Q: The target is the flagellar protein FliT from Candidatus Accumulibacter: MSSLLPDLEKLLAISEAMLSAAGVADWEALASHEAERRAVAEQLPDLLNSGLSATAQERARILIEACLRCDARIHPLVLARQNELRVVLREARPGA

The starting design is an 83-residue minibinder: MSEEEEEEEEEEYEELMEEISKLLKEFKELVEKSGDEEDKFLLKALRQYVAPLASGGEFDKELFEEAKEFAEYFIERAKEKLQ

Computed backbone of the complex, before any changes:
Amino acid sequence: MSSLLPDLEKLLAISEAMLSAAGVADWEALASHEAERRAVAEQLPDLLNSGLSATAQERARILIEACLRCDARIHPLVLARQNELRVVLREARPGA
Amino acid sequence: MSEEEEEEEEEEYEELMEEISKLLKEFKELVEKSGDEEDKFLLKALRQYVAPLASGGEFDKELFEEAKEFAEYFIERAKEKLQ
């Protein structure tokens, strides 16, 4: 059984854990948190069919936006790490 | 870009990721046999390199092709160590 606002709060908590994991380059933890987030997101009720009050809709919007802000901070950390790994991998495979 | 072009790109992405996953599995098996410490490090590095690609970032075919080339090279090198 799920309800929207508690599930969105859970998604935000997981998103914050993902950001923390990315910040310390714990990519295994990041992948584990992402799988957990996907599972919660798949169980979310349809927002259009939830019958939410205006206050609940505003809270949902705030939670979703907070999740998106976490993603925006995670992305550059992942990209920067990927570039560092490319250098390491290229050094292990000589180009000539 | 049309919706049809996005679907074709998504299918190409999934095919490349499937190929890379198979190569990583093969490399893992070779590393387990050899116990080579450098190859253990390289396997971890390569997995970390590929993991962001799997999480739905922008599709960059050149990055996927390079990841595939790394995996193929490290596999051949690991095979040589076992002979």

Where do they meet?

A: Mainly along a helical stretch of the target. On binder helix 2, Tyr49 lies against target Gln82, Leu85, Arg86 and Leu89. On binder helix 3, Phe70 and Phe74 also cover target Leu89, while Glu66 and Glu69 form salt bridges with target Arg90 and Arg93, respectively. Every structure and every effect on binding here is computed rather than measured.

Q: Taking that design as the incumbent, the best so far, what does the binder mutation Y73F do?

A: Tyr73, on helix 3, rests against target Arg93. Predicted binding is essentially unchanged, so the incumbent stays. Phenylalanine keeps that contact, although binder Tyr49 loses a backbone hydrogen bond with target Gln82.

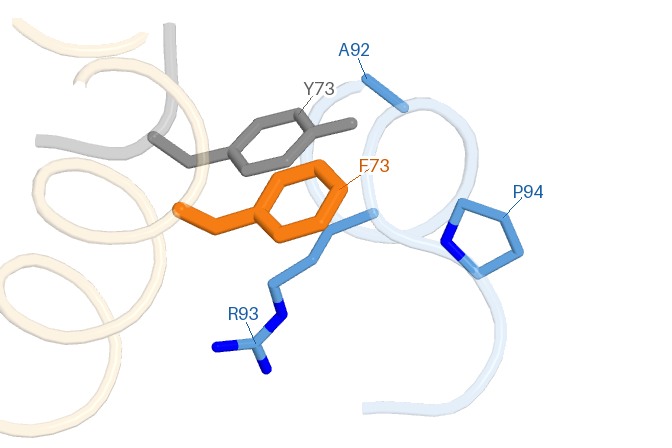
Y73F is shown with the old side chain gray, the new one orange, and target Ala92, Arg93 and Pro94 blue. These views use one predicted model apiece and draw its polar contacts as dashes; the text goes by what most predictions agree on, which may be fewer bonds.

Q: What about S55G, on helix 2?

A: Ser55 only grazes target Glu34. The mutation is computed to be neutral and is not kept. Glycine brushes target Arg37 and Asp71 instead, apparently trading one marginal contact for others.

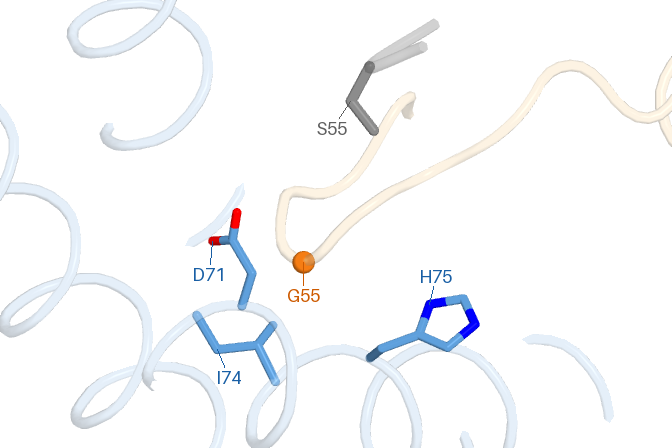
S55G appears with target Asp71, Ile74 and His75, the old binder overlaid on the new pose.

Q: And A51N, on the same helix?

A: Ala51 has no consistent contact with the target. Predicted affinity increases, and this mutant becomes the incumbent. Asn51 meets target Val78 and makes a backbone hydrogen bond with Gln82. Binder Ala54 now touches both, and binder Leu53 gains a backbone hydrogen bond with target His75, while binder Pro52 leaves Val78. The gain may come from the whole segment resettling.

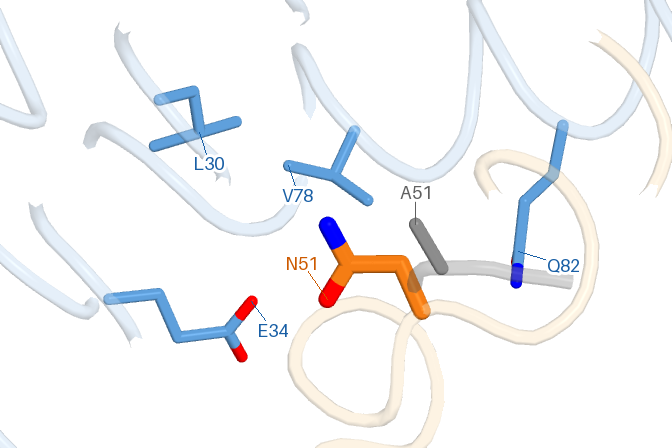
A51N is shown among target Leu30, Glu34, Val78 and Gln82.

Q: How does F74K fare?

A: Phe74 sits against target Leu89 and Ala92. The mutation is predicted to destabilize the complex and is dropped. Lysine finds no lasting partner, probably because a charged, flexible chain is a poor cover for this nonpolar patch.

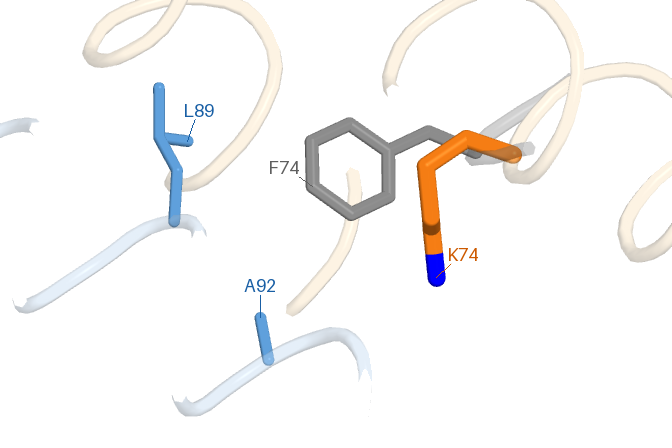
F74K is drawn beside target Leu89 and Ala92.

Q: What happens with K44Y?

A: Lys44, on helix 2, forms a salt bridge with target Glu28. Predicted binding is weaker, so lysine stays. Tyrosine merely skims target Trp27 and Arg81, and binder Gln48 loses its hydrogen bond to that arginine. Some new packing nearby seems not to repay the lost polar interactions.

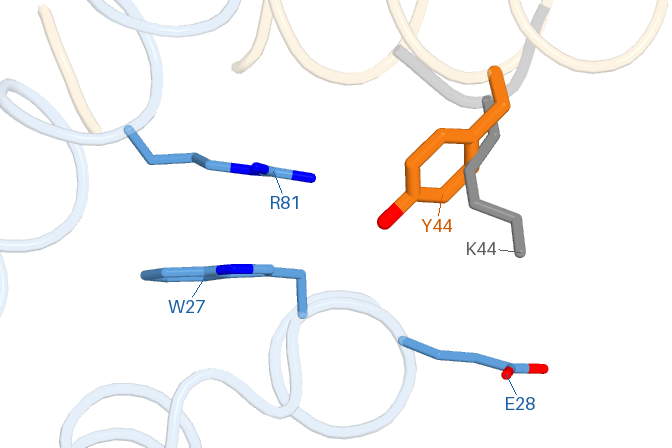
K44Y is shown with target Trp27, Glu28 and Arg81.

Q: And P52W?

A: Pro52, on helix 2, now makes only glancing contact with target Glu34. The mutation is computed to be strongly unfavorable and is discarded. No reliable bound arrangement emerges, so contacts cannot explain the result. Tryptophan may simply be too bulky here.

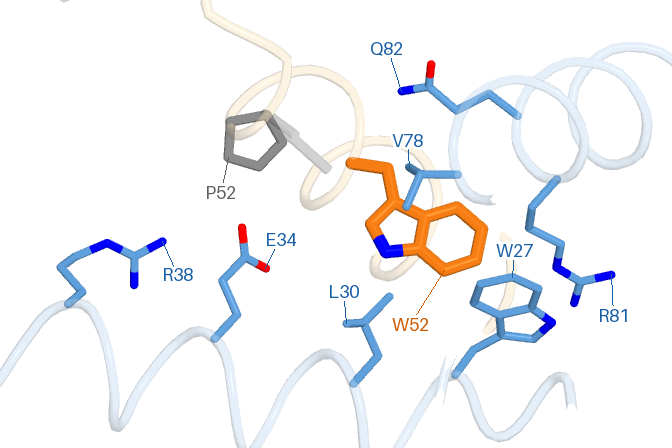
The P52W mutant is overlaid on the earlier pose, near target Trp27, Leu30, Glu34, Val78, Arg81 and Gln82.

Q: What does Y73Q do?

A: In this incumbent, Tyr73 touches target Arg93 and Pro94. Predicted affinity holds level, and tyrosine remains. Glutamine reaches both residues, and binder Arg77 gains a hydrogen bond to the backbone of target Ala92, suggesting that a ring is not essential here.

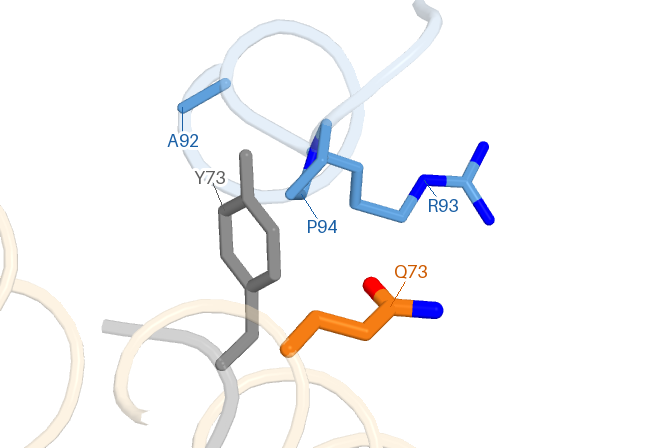
Y73Q is drawn with target Ala92, Arg93 and Pro94.

Q: What about P52L?

A: The proline, again, just grazes target Glu34. The mutation is predicted to stabilize the complex and joins A51N in the incumbent. Leu52 nestles among target Trp27, Val78, Arg81 and Gln82, with a backbone hydrogen bond to Gln82. Binder Tyr49 and Leu53 lose their backbone hydrogen bonds, and binder Asn51 leaves target Val78. Filling this pocket with a medium-sized hydrophobic side chain likely outweighs those losses.

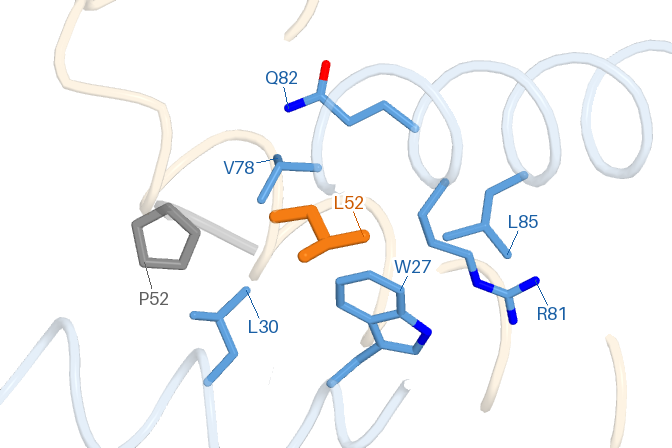
P52L appears with target Trp27, Leu30, Val78, Arg81, Gln82 and Leu85, the old binder overlaid on the new pose.

Q: How does Y73F behave in this background?

A: Tyr73 lies against target Arg93 and Pro94. Predicted affinity decreases, and the mutant is set aside. Phenylalanine holds Arg93 but loses Pro94. That contact may be the difference: glutamine preserves it, and the starting design has none to lose.

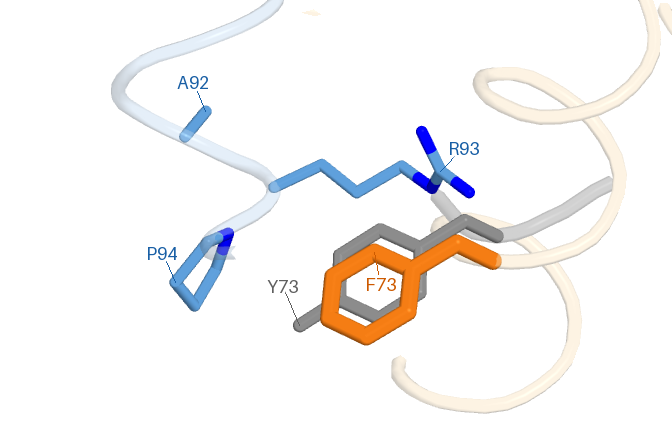
Y73F is shown beside target Ala92, Arg93 and Pro94.

Q: And N51Y?

A: Asn51 now only brushes target Ala31. Predicted binding is about the same, so asparagine stays. Tyrosine leans more fully on Ala31, but covering so small a side chain presumably adds little.

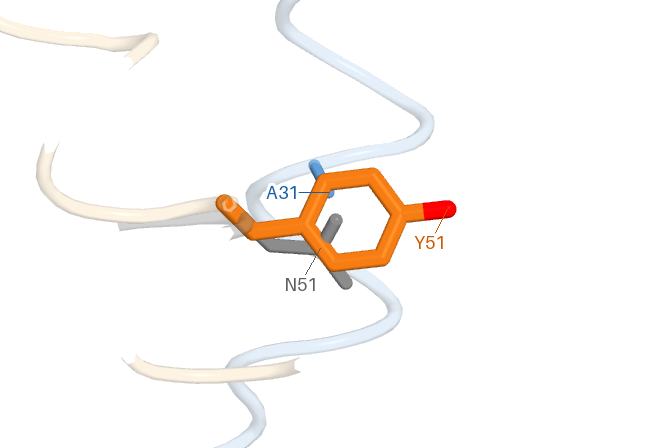
N51Y is drawn next to target Ala31.

Q: What happens with F70V?

A: Phe70 spans target Leu89, Arg90 and Arg93. The mutation is computed to be unfavorable and is not carried forward. Valine retains Leu89 and Arg93 but misses Arg90. Its small surface and its beta branching, which suits helices poorly, could both contribute.

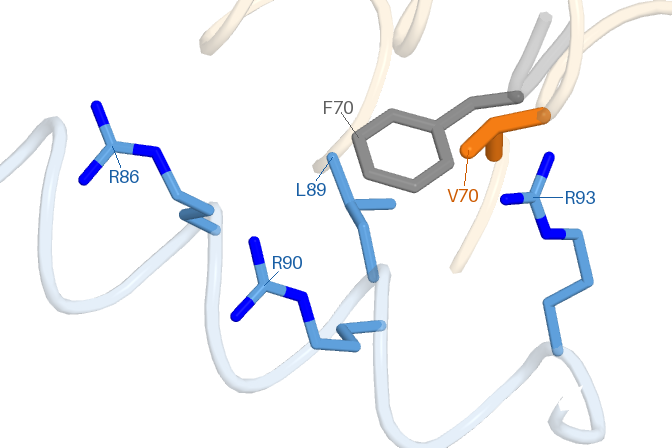
F70V is shown with target Arg86, Leu89, Arg90 and Arg93.

Q: What does the reversion N51A do?

A: Asn51 still has just its faint contact with target Ala31. Predicted affinity is effectively unchanged, and the incumbent keeps asparagine. Alanine touches Ala31 just as lightly. The earlier advantage of asparagine seems to have lapsed now that binder Leu52 engages target Val78 and Gln82.

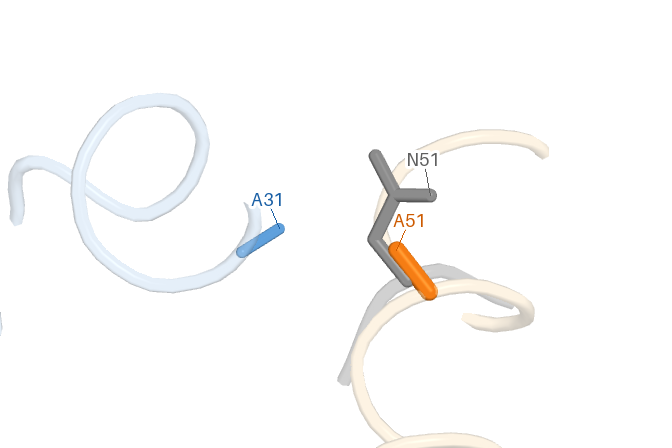
N51A is shown beside target Ala31.

Q: How about L53T, on helix 2?

A: Leu53 skims target Gln82. Predicted binding is weaker, so leucine remains. Threonine forms a hydrogen bond to Gln82, and binder Glu66 gains a salt bridge with target Arg86. However, binder Leu52 and Tyr49 lose their hydrogen bonds to those same two residues. The new polar contacts may be displacing more useful ones.

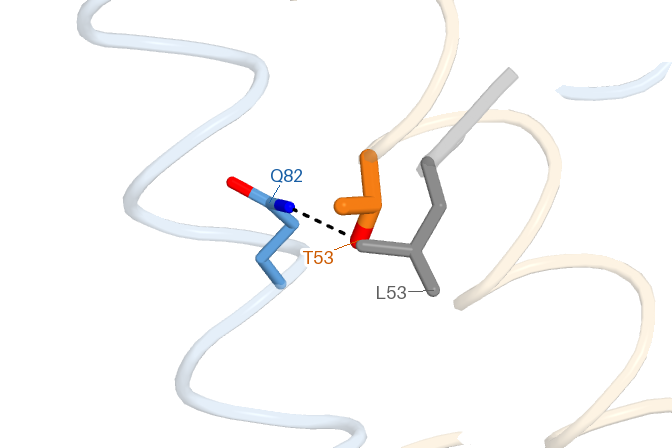
L53T is drawn with target Gln82.

Q: What about E10Q, Q48D and S55A together?

A: Glu10, on helix 1, has no regular target contact. On helix 2, Gln48 touches target Trp27 and Leu85 and hydrogen-bonds to Arg81, while Ser55 rests on target Glu34. Predicted binding is much stronger, and all three mutations enter the incumbent. Gln10 stays out of contact, Asp48 keeps only Trp27, and Ala55 settles on target Leu30. Binder Asn51 also gains target Trp27 and Glu28. A closer fit against that target helix is a plausible cause, but no single mutation can be credited.

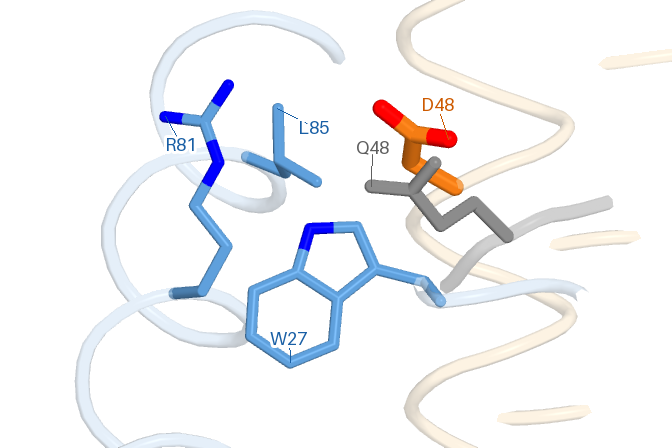
Q48D is shown with target Trp27, Arg81 and Leu85.

Q: And F70L?

A: Phe70 still covers target Leu89, Arg90 and Arg93. The mutation is computed to be neutral, and phenylalanine stays. Leucine loses Arg90 just as valine does, so that loss alone is unlikely to explain the valine result. Leucine's greater size and helix preference may help, as may a new contact between binder Ala45 and target Leu89, though the background also differs.

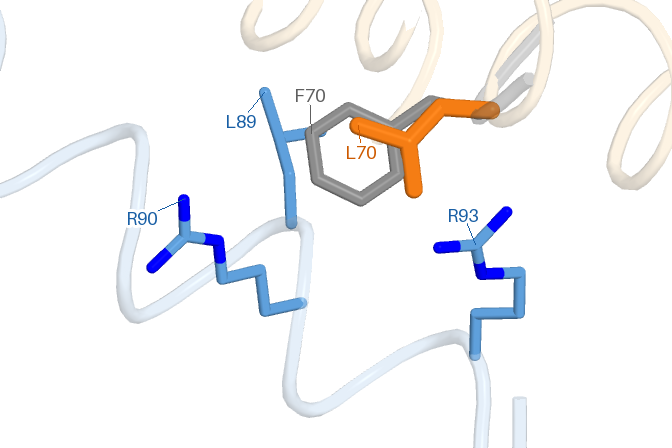
F70L is drawn against target Leu89, Arg90 and Arg93.

Q: What does L52D do?

A: Leu52 occupies the pocket formed by target Trp27, Val78, Arg81 and Gln82. Predicted affinity decreases sharply, and leucine is retained. Binder Asp52 and Asp48 both form salt bridges with Arg81, but the pocket packing and backbone hydrogen bond vanish, and binder Asp48 and Asn51 come away from Trp27. Charge pairing apparently cannot replace nonpolar burial here.

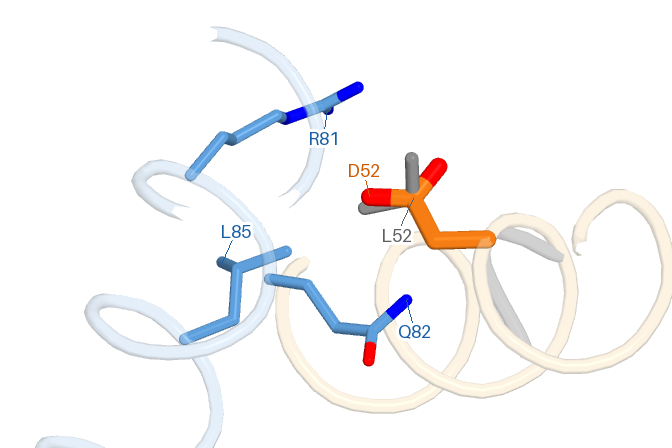
L52D appears with target Arg81, Gln82 and Leu85, the old binder overlaid on the new pose.

Q: How does E11K fare?

A: Glu11, on helix 1, has no lasting contact with the target. Predicted binding hardly moves, and the incumbent stands. Lysine finds no partner either, which is probably why the charge reversal is tolerated.

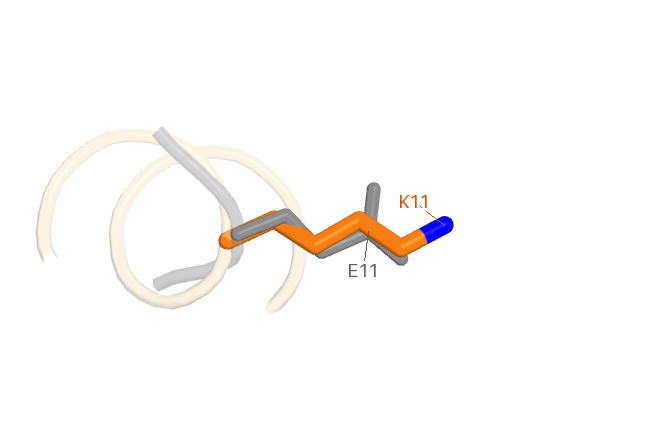
E11K is shown with no target residue near enough to draw.

Q: And V31A, A55G and F70L together?

A: Val31, on helix 1, lies outside the interface, Ala55 touches target Leu30, and Phe70 meets target Leu89, Arg90 and Arg93. The combination is computed to be neutral and is not adopted. Ala31 of the binder remains out of contact, while Gly55 grazes target Met18, Leu30, Ala31 and Glu34. Leu70 again gives up Arg90 as binder Ala45 reaches Leu89. The individual effects could be small or could cancel.

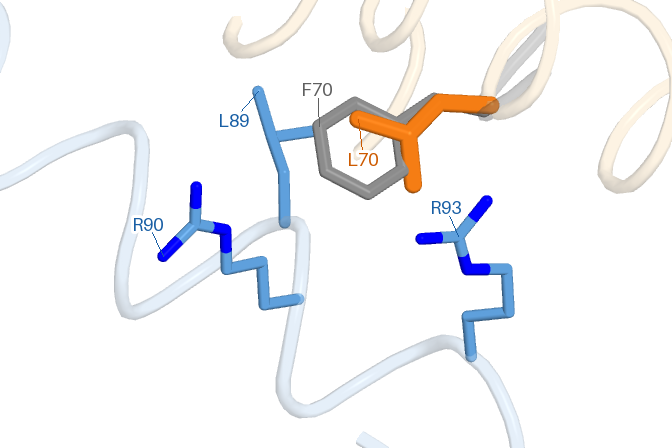
F70L is shown beside target Leu89, Arg90 and Arg93.

Q: Which design is best overall?

A: The one carrying E10Q, Q48D, A51N, P52L and S55A, whose predicted binding is much stronger than that of the starting design: MSEEEEEEEQEEYEELMEEISKLLKEFKELVEKSGDEEDKFLLKALRDYVNLLAAGGEFDKELFEEAKEFAEYFIERAKEKLQ

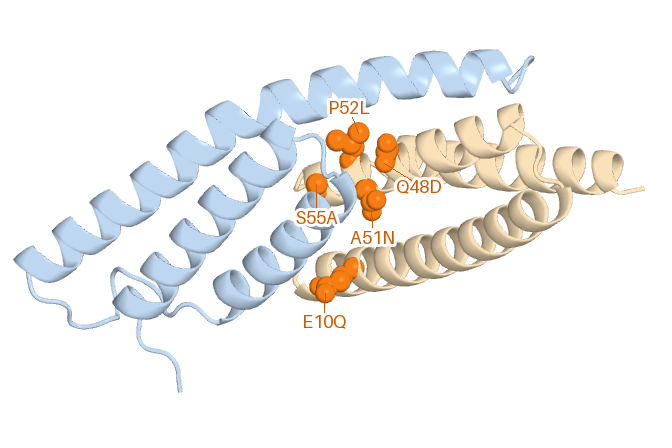
The whole final complex shows the target in pale blue and the binder in pale orange, with side chains that differ from the start as orange spheres.

Q: What does this target want from a binder?

A: The predictions favor a medium-sized hydrophobic residue, leucine, at binder position 52, set among target Trp27, Val78, Arg81 and Gln82. Around it, binder Tyr49 lies along the target helix from Gln82 to Leu89, while binder Asp48, Asn51 and Ala55 together meet the helix bearing target Trp27 and Leu30.

They also favor nonpolar cover around target Leu89, with phenylalanine at binder position 74 and phenylalanine or leucine at 70. At position 73, tyrosine or glutamine serves where target Pro94 is within reach. Complementary charges flank this core: binder Lys44 is preferred to tyrosine near target Glu28, and binder Glu66 and Glu69 pair with target Arg90 and Arg93, though no mutant tests those two.

The predictions disfavor tryptophan or aspartate at binder position 52 most strongly, and also lysine at 74, valine at 70 and threonine at 53. Against this target, a new hydrogen bond or salt bridge is not expected to help if it disrupts the packing or bonds already in place.